Single replacements in a nanobody against an MmcQ/YjbR family protein

The target is an MmcQ/YjbR family DNA-binding protein from Alphaproteobacteria.

Target sequence: MTAPDLSPAFAKARKAAAGLRQVEESTWYGTPALKVGGKGFMRVKDAETLVLMCPLEEKELLIEAAPEIYFETDHYKGWAAILVRAARITDAELARRLEVAWRLKAPRRLLKDR

Starting nanobody, numbered sequentially rather than by an antibody scheme: QVQLVESGGGLVQAGGSLRLSCAASGSDSKINVAGWYRQAPGKERELVAAIKAESGTTYYADSVKGRFTISRDNAKNTVYLQMNSLKPEDTAVYYCAALFPELPGLYWGQGTQVTVSS

In silico complex, binder last:
């Protein structure tokens, strides 16, 4: 009757993003996503996996130091996006990762604000 | 207000050793994960070694395995890179980078020059 429920993974991301300004809930590649200024910075890939925008050097460090949380597949190699195991990341760490992702996509005026 | 301050670079003959230090200061925040990167002239910056401060788990690039050792002193909020058996191809600016659990993003030091003469 129904497709796999992505609502719990998205709810975790939405809660962790609550302190970010001008966040719009949307879809991206057919799954729930968060955008700022029309640009996506996070989406739910599946019930267990989030995709977050992430600088390449930071992505490399995270995957090597904490592979139980962070990974990539061949599709994402060379892209400034990192895959996150939603059940393994704490809410606090997810909030910090979402802030980084948001800052990568946010209009400059929002980056200057308090 | 967190700052990463590198030290220990310099000029050394091939086969020699240097020890780099990277101290985090300006906040109560403790290093969660740290890495040493290097950038040689005309090349892209590359990750050389990484350490997870709590567990001590390490990573090394193939080019430095067996010669370089990353370590940390959590009480001093400091990460070290012991570089042994240095080669001219290790000549680069070495940068410390770190993640902190209470702060977003990767923090970078200013870089320290390592020059290995043949």
């Amino acid at each position: 009757m129904t497709a796999p429920d992505l609502s719990p993974a998205f709810a975790k991301a939405r809660k962790a993003a609550a302190g970010l300004r001008q966040v719009e809930e949307s879809t991206w590649y057919g799954t729930p996503a968060l955008k700022v200024g029309g640009k996506g910075f996070m989406r739910v890939k599946d019930a267990e996996t989030l995709v977050l925008m992430c600088p390449l050097e930071e992505k490399e460090l995270l995957i090597e130091a904490a592979p139980e949380i962070y990974f990539e597949t061949d599709h994402y190699k060379g892209w400034a996006a990192i895959l996150v195991r939603a059940a393994r990341i704490t809410d606090a760490e997810l909030a910090r990762r979402l802030e980084v992702a948001w800052r990568l996509k946010a209009p400059r005026r929002l980056l200057k604000d308090r | 207000q967190v700052q990463l301050v590198e030290s220990g670079g310099g000029l050394v003959q091939a086969g020699g050793s240097l020890r780099l230090s990277c101290a985090a200061s300006g906040s109560d925040s403790k290093i969660n994960v740290a890495g040493w990167y290097r950038q040689a002239p005309g090349k892209e910056r590359e990750l050389v070694a990484a350490i997870k401060a709590e567990s001590g788990t390490t990573y090394y690039a193939d080019s430095v395995k067996g010669r370089f050792t990353i370590s940390r002193d959590n009480a001093k909020n400091t990460v070290y890179l012991q570089m042994n058996s240095l080669k001219p191809e290790d000549t680069a600016v070495y940068y410390c980078a770190a993640l902190f659990p209470e702060l977003p993003g990767l923090y970078w030091g200013q870089g320290t020059q390592v020059t290995v003469s043949s």

All structures and binding outcomes here are computed estimates, and none has been tested in an experiment.

Round 1 is P104→W in the nanobody's CDR3, where the proline rests against target E99. Predicted binding stays about level, so the starting design is kept. The tryptophan lies against target V100 and R103 instead, and binder P101 settles against target R96. Meanwhile, binder Y37 loses its hydrogen bond to the backbone of target E57, binder K52 its salt bridge to target E68, and binder L106 its packing against target E58. The gains and losses may roughly cancel.

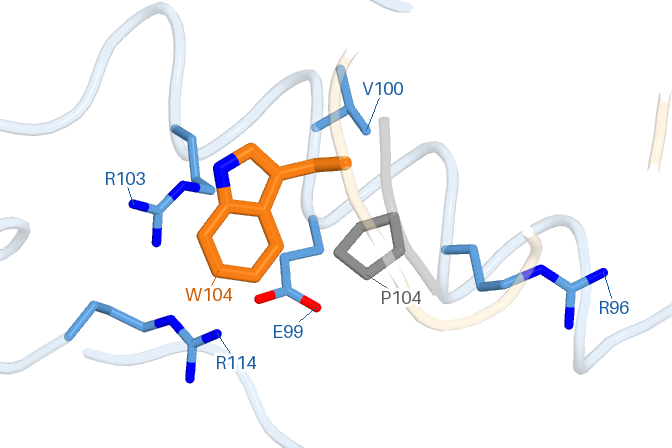
P104→W, with the old side chain in gray, the new one in orange, and target R96, E99, V100, R103 and R114 in blue. In every panel, a dashed line is a polar contact in that particular model; the text counts only contacts that most of the models share.

Round 2 is G105→I, at a CDR3 glycine that only grazes target E58, R97 and V100. Modeled binding seems weaker than for the starting design, and the glycine stays. The variant has no reliable placement on the target, so its contacts are unknown. Glycine allows backbone angles that other residues find difficult, and the loop may depend on that freedom.

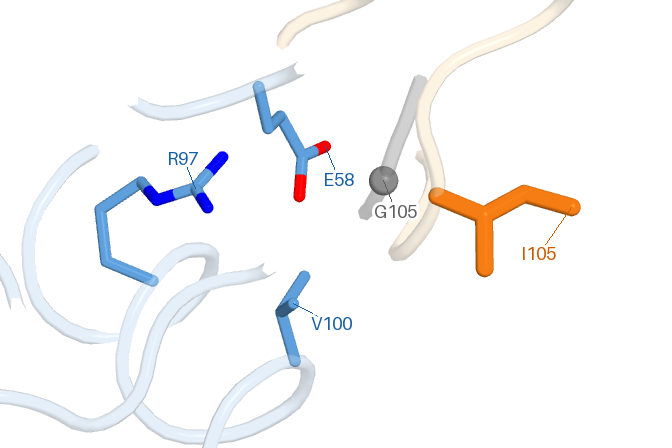
G105→I beside target E58, R97 and V100.

Round 3 is A34→G in CDR1, where the alanine makes only marginal contact with target L61. The computed call is essentially unchanged binding, and the replacement is not kept. Glycine is just as marginal against target L61, which suggests that the alanine's methyl group adds little to the interface.

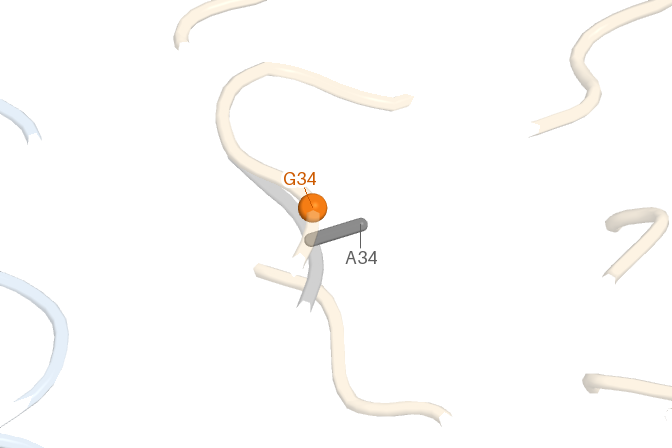
A34→G, with no target residue near enough to be drawn.

Round 4 is G35→Q, at the next CDR1 position, which also just brushes target L61. The predicted effect is that binding gets much weaker, so the starting design stands. No dependable bound arrangement emerges. One plausible reading is that the absence of a side chain leaves room for target L61 and the binder residues around it, and glutamine crowds that space.

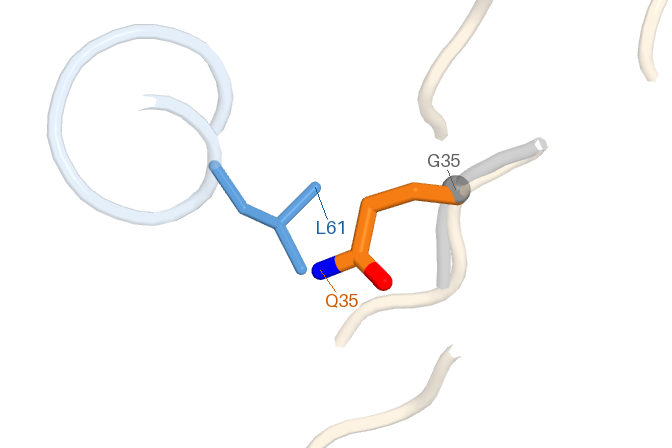
G35→Q near target L61, with the variant laid onto the earlier design's pose.

Round 5 is V33→G, removing a CDR1 side chain that sits against target L61 and A65. The modeled verdict is an impaired binder, and valine is retained. The variant's position on the target is uncertain. Valine's compact hydrocarbon suits a leucine and an alanine on a helix surface, and glycine probably leaves that nonpolar patch poorly covered.

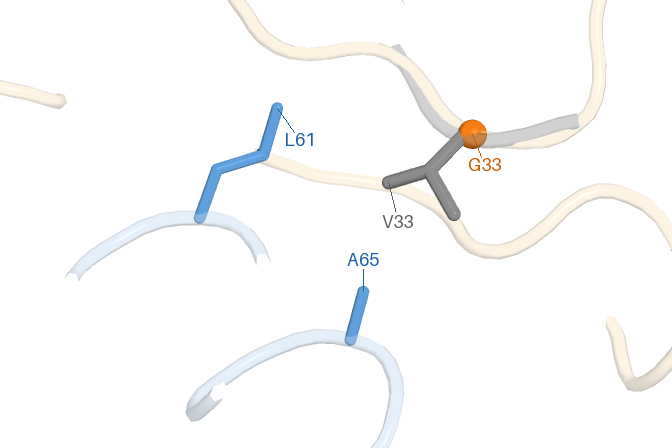
V33→G with target L61 and A65, the variant superimposed on the earlier design's pose.

Round 6 is P104→I, again replacing the CDR3 proline that leans on target E99. The takeaway is that predicted binding improves, making this the best design so far. Isoleucine keeps the contact with target E99 and also reaches target R103. Both are charged at their tips, but their carbon stems offer a surface that a branched aliphatic side chain may fit well.

The gain comes even though binder Y37 loses its hydrogen bond to target E57, binder L47 its contact with target L61, and binder K52 its salt bridge to target E68. Those interactions appear dispensable in this setting, and I104 is carried forward.

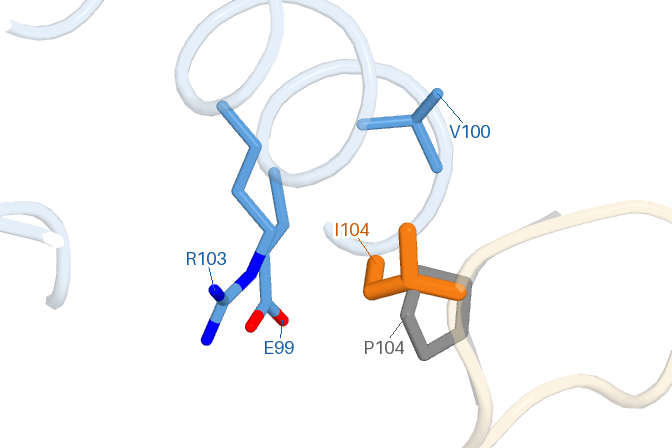
P104→I with target E99, V100 and R103, the old binder laid onto the new pose.

Round 7 is G35→L, at the CDR1 glycine that still skims target L61. Predicted binding drops sharply against the I104 design, and the replacement is discarded. The modeling gives no trustworthy pose. Since nonpolar leucine fares as poorly as polar glutamine, the difficulty is more likely bulk than polarity.

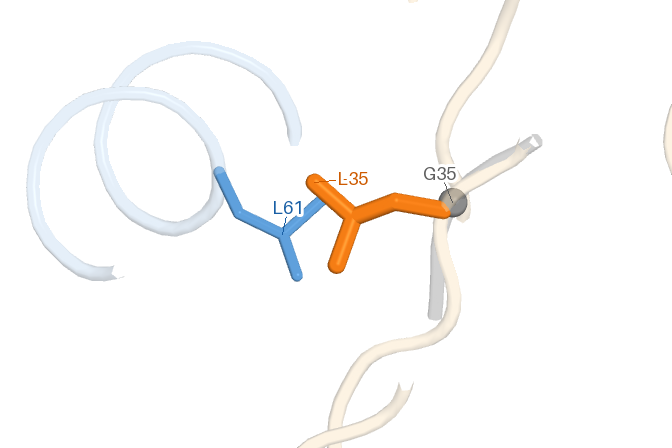
G35→L near target L61, with the variant placed on the earlier design's pose.

Round 8 is A50→P in CDR2, where the alanine touches target A65. Computed binding seems about level with the best design so far, so alanine stays. The proline contacts target E64 instead. Binder Y37 regains its hydrogen bond to target E57 and binder L106 its packing against target E58, while binder I104 trades target R103 for R96. Binder K52 loses the salt bridge it makes with target E93 in the I104 design. This looks like a reshuffling of contacts with no net benefit.

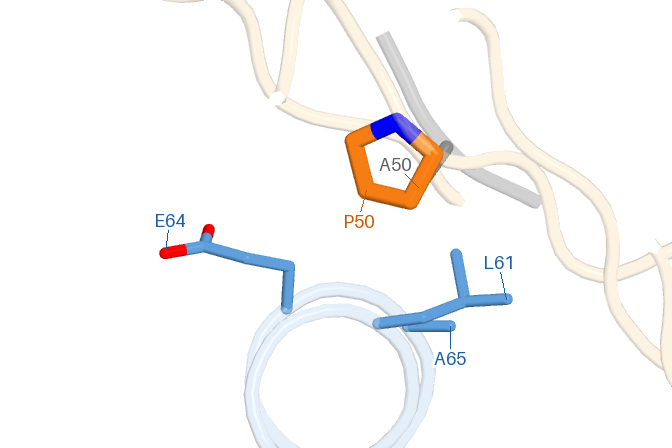
A50→P alongside target L61, E64 and A65.

Round 9 is Y59→E, at a CDR2 tyrosine that lies against target E64. The prediction calls binding weakened relative to the best design so far, and the tyrosine is kept. The new glutamate still touches target E64, but now brings a negative charge close to another. Repulsion is the likely cost, perhaps along with the loss of the ring's broad packing surface.

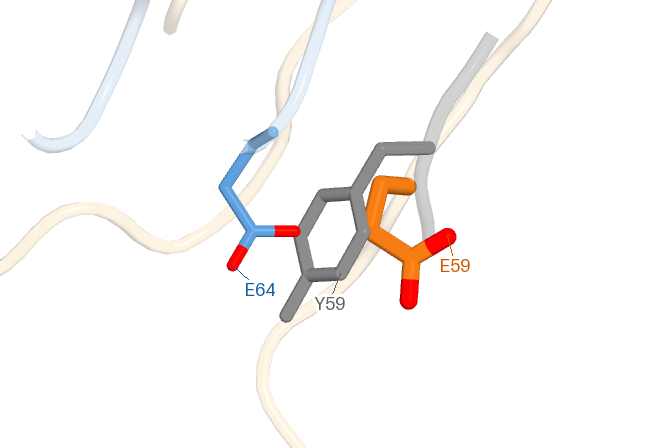
Y59→E next to target E64.

Round 10 is G105→A, at the CDR3 glycine whose only contact is now a faint one with target E58. The expected effect is much weaker binding, so glycine remains. No convincing complex is obtained. That even a methyl group is so costly suggests a need for glycine's backbone freedom, or a very close fit at this point in the loop.

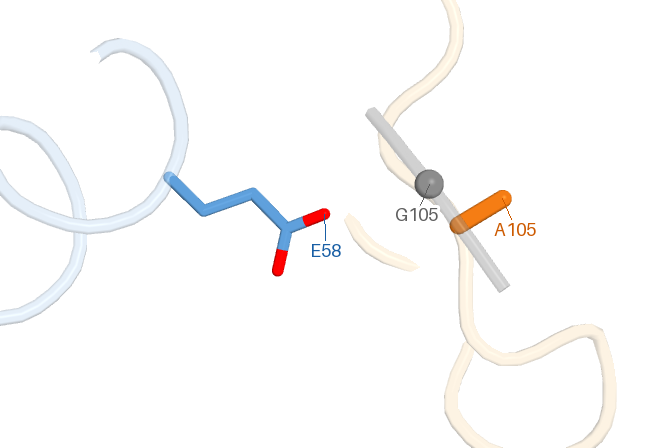
G105→A beside target E58.

Round 11 is G105→R, putting a long, positive side chain on the same glycine at the edge of target E58. The verdict is a poorer predicted binder, and the replacement is dropped. The pose is too uncertain to show whether arginine pairs with that glutamate. Isoleucine, alanine and arginine all lose ground, and the smallest loses most, so the penalty does not follow size. A loop shape that needs glycine fits all three, though it does not explain their order.

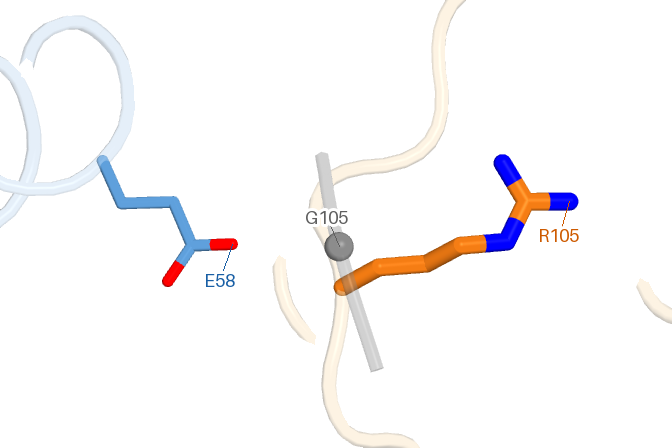
G105→R beside target E58.

Round 12 is A50→G, taking away the CDR2 methyl group that meets target A65. Modeled binding falls, and alanine is retained. The glycine has no consistent contact with the target. Binder L47 regains target L61 and binder G105 makes a backbone hydrogen bond to target E58, but these apparently do not compensate. With proline tolerated and glycine not, the position seems to need a little nonpolar bulk against the target helix.

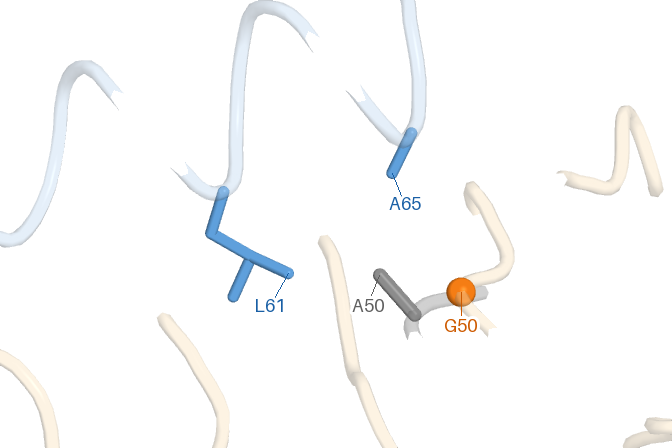
A50→G with target L61 and A65.

Round 13 is I104→E, replacing the CDR3 isoleucine that lies along target E99 and R103. Predicted binding strength comes out lower than for the best design so far, so isoleucine stays. The glutamate forms a salt bridge with target R103 but gives up the packing. An exposed ion pair often gains little over leaving both charges in water, and acidic target E99 is also nearby. Since tryptophan merely matches proline, aliphatic fit probably matters more here than charge or sheer size.

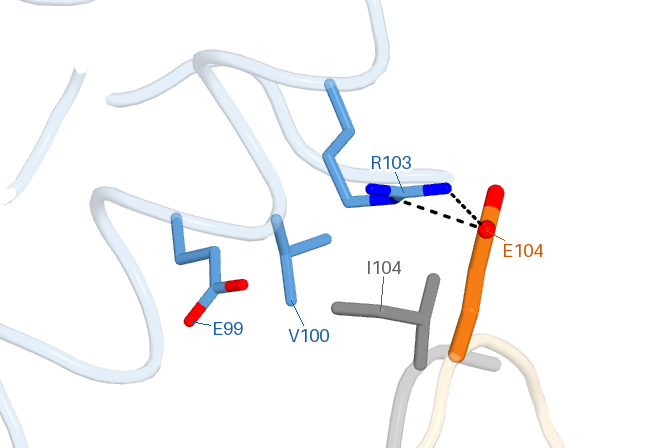
I104→E among target E99, V100 and R103.

Round 14 is L106→A, shortening a CDR3 leucine that now rests against target E57. The computed call is greatly weakened binding, and leucine is kept. The variant cannot be placed on the target with confidence. The lost contact alone hardly explains so large an effect, so the leucine may also brace CDR3 in its binding shape.

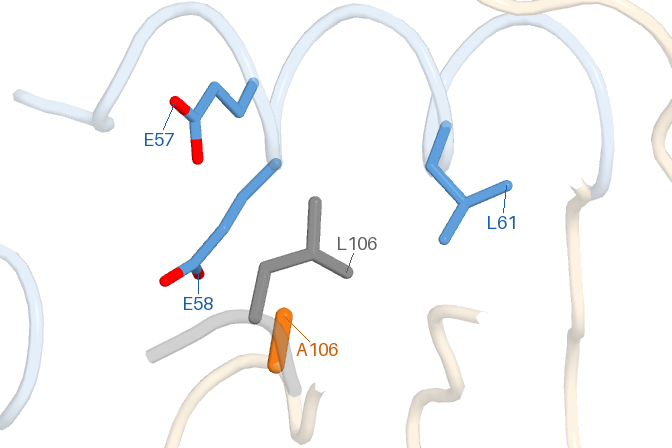
L106→A with target E57, E58 and L61.

Round 15 is L99→K, at a CDR3 leucine nestled against target E58, L61 and L62. The modeled effect is that binding gets far weaker, and the replacement is rejected. No well-defined pose results. Lysine could in principle pair with target E58, but its charge would also sit among the target's leucines. The cost of stripping water from that charge is the likely problem.

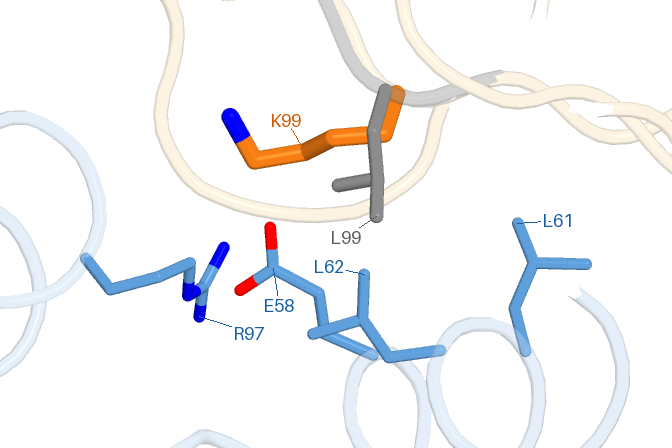
L99→K with target E58, L61, L62 and R97.

Round 16 is K52→Y, at the CDR2 lysine that now touches target A66 and forms a salt bridge with target E93. The predicted verdict is an improved binder, so Y52 joins I104 in the best design so far. The tyrosine spreads over target A65, A66, I69 and E93, and hydrogen bonds to that glutamate. It probably helps because the ring covers a nonpolar patch while the hydroxyl keeps a polar link. The gain comes despite binder E54 moving near the like charge of target E93 and binder L47 losing contact with target E60.

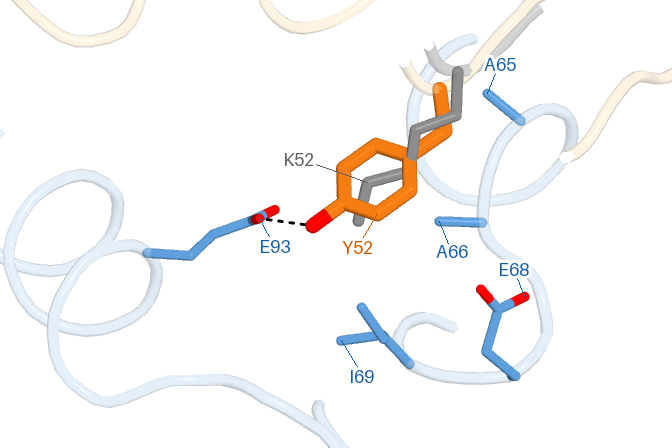
K52→Y with target A65, A66, E68, I69 and E93.

Round 17 is P101→R, at a CDR3 proline that is now only in glancing contact with target R96. The takeaway is that computed binding improves, and R101 is kept. The arginine also does no more than graze target R96. Elsewhere, binder E54 is no longer close to target E93, and binder I104 loses its contact with target R103. Relief of the repulsion between those glutamates may contribute, but the arginine's own contacts do not explain the gain.

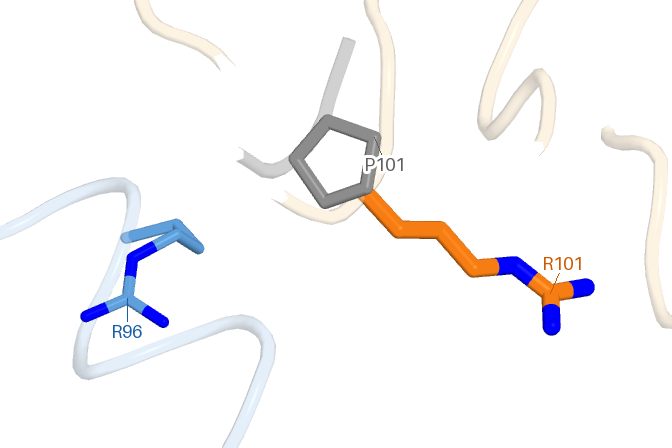
P101→R near target R96.

The best design overall carries K52→Y + P101→R + P104→I. It is predicted to bind far better than the starting nanobody, and its interface is modeled with confidence.

Final sequence: QVQLVESGGGLVQAGGSLRLSCAASGSDSKINVAGWYRQAPGKERELVAAIYAESGTTYYADSVKGRFTISRDNAKNTVYLQMNSLKPEDTAVYYCAALFRELIGLYWGQGTQVTVSS

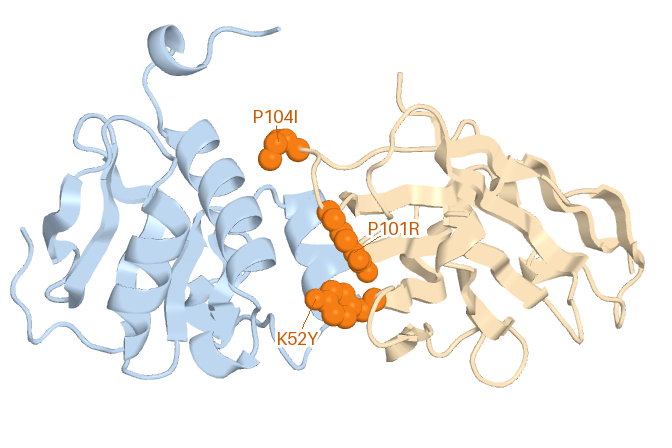
The whole final complex, with the target in pale blue, the binder in pale orange and the side chains of K52→Y + P101→R + P104→I as orange spheres.

The predictions favor a binder that covers the target's helical patch at L61, L62 and A65 with nonpolar side chains. In the final model, binder L99 meets target E58, L61 and L62, binder V33 meets target L61, and binder A50 meets target A65. Around them, binder Y59 lies against target E64 and binder L106 against target E57. Binder L47 contacts target L61 and E64, and binder N32 hydrogen bonds to target E93, though neither position is probed by a replacement.

Beyond that patch, the predictions favor packing over salt bridges. Binder position 52 does better with a tyrosine that covers target A66 and I69 while hydrogen bonding to target E93, and position 104 with an isoleucine, which ends up against target E99 and V100. Arginine is preferred to proline at binder position 101, for unclear reasons.

The changes to avoid in the binder, going by these predictions, are adding a side chain at G35 or G105, trimming V33, A50 or L106, putting a positive charge at position 99, and placing an acid at position 59 or 104, next to the target's own glutamates.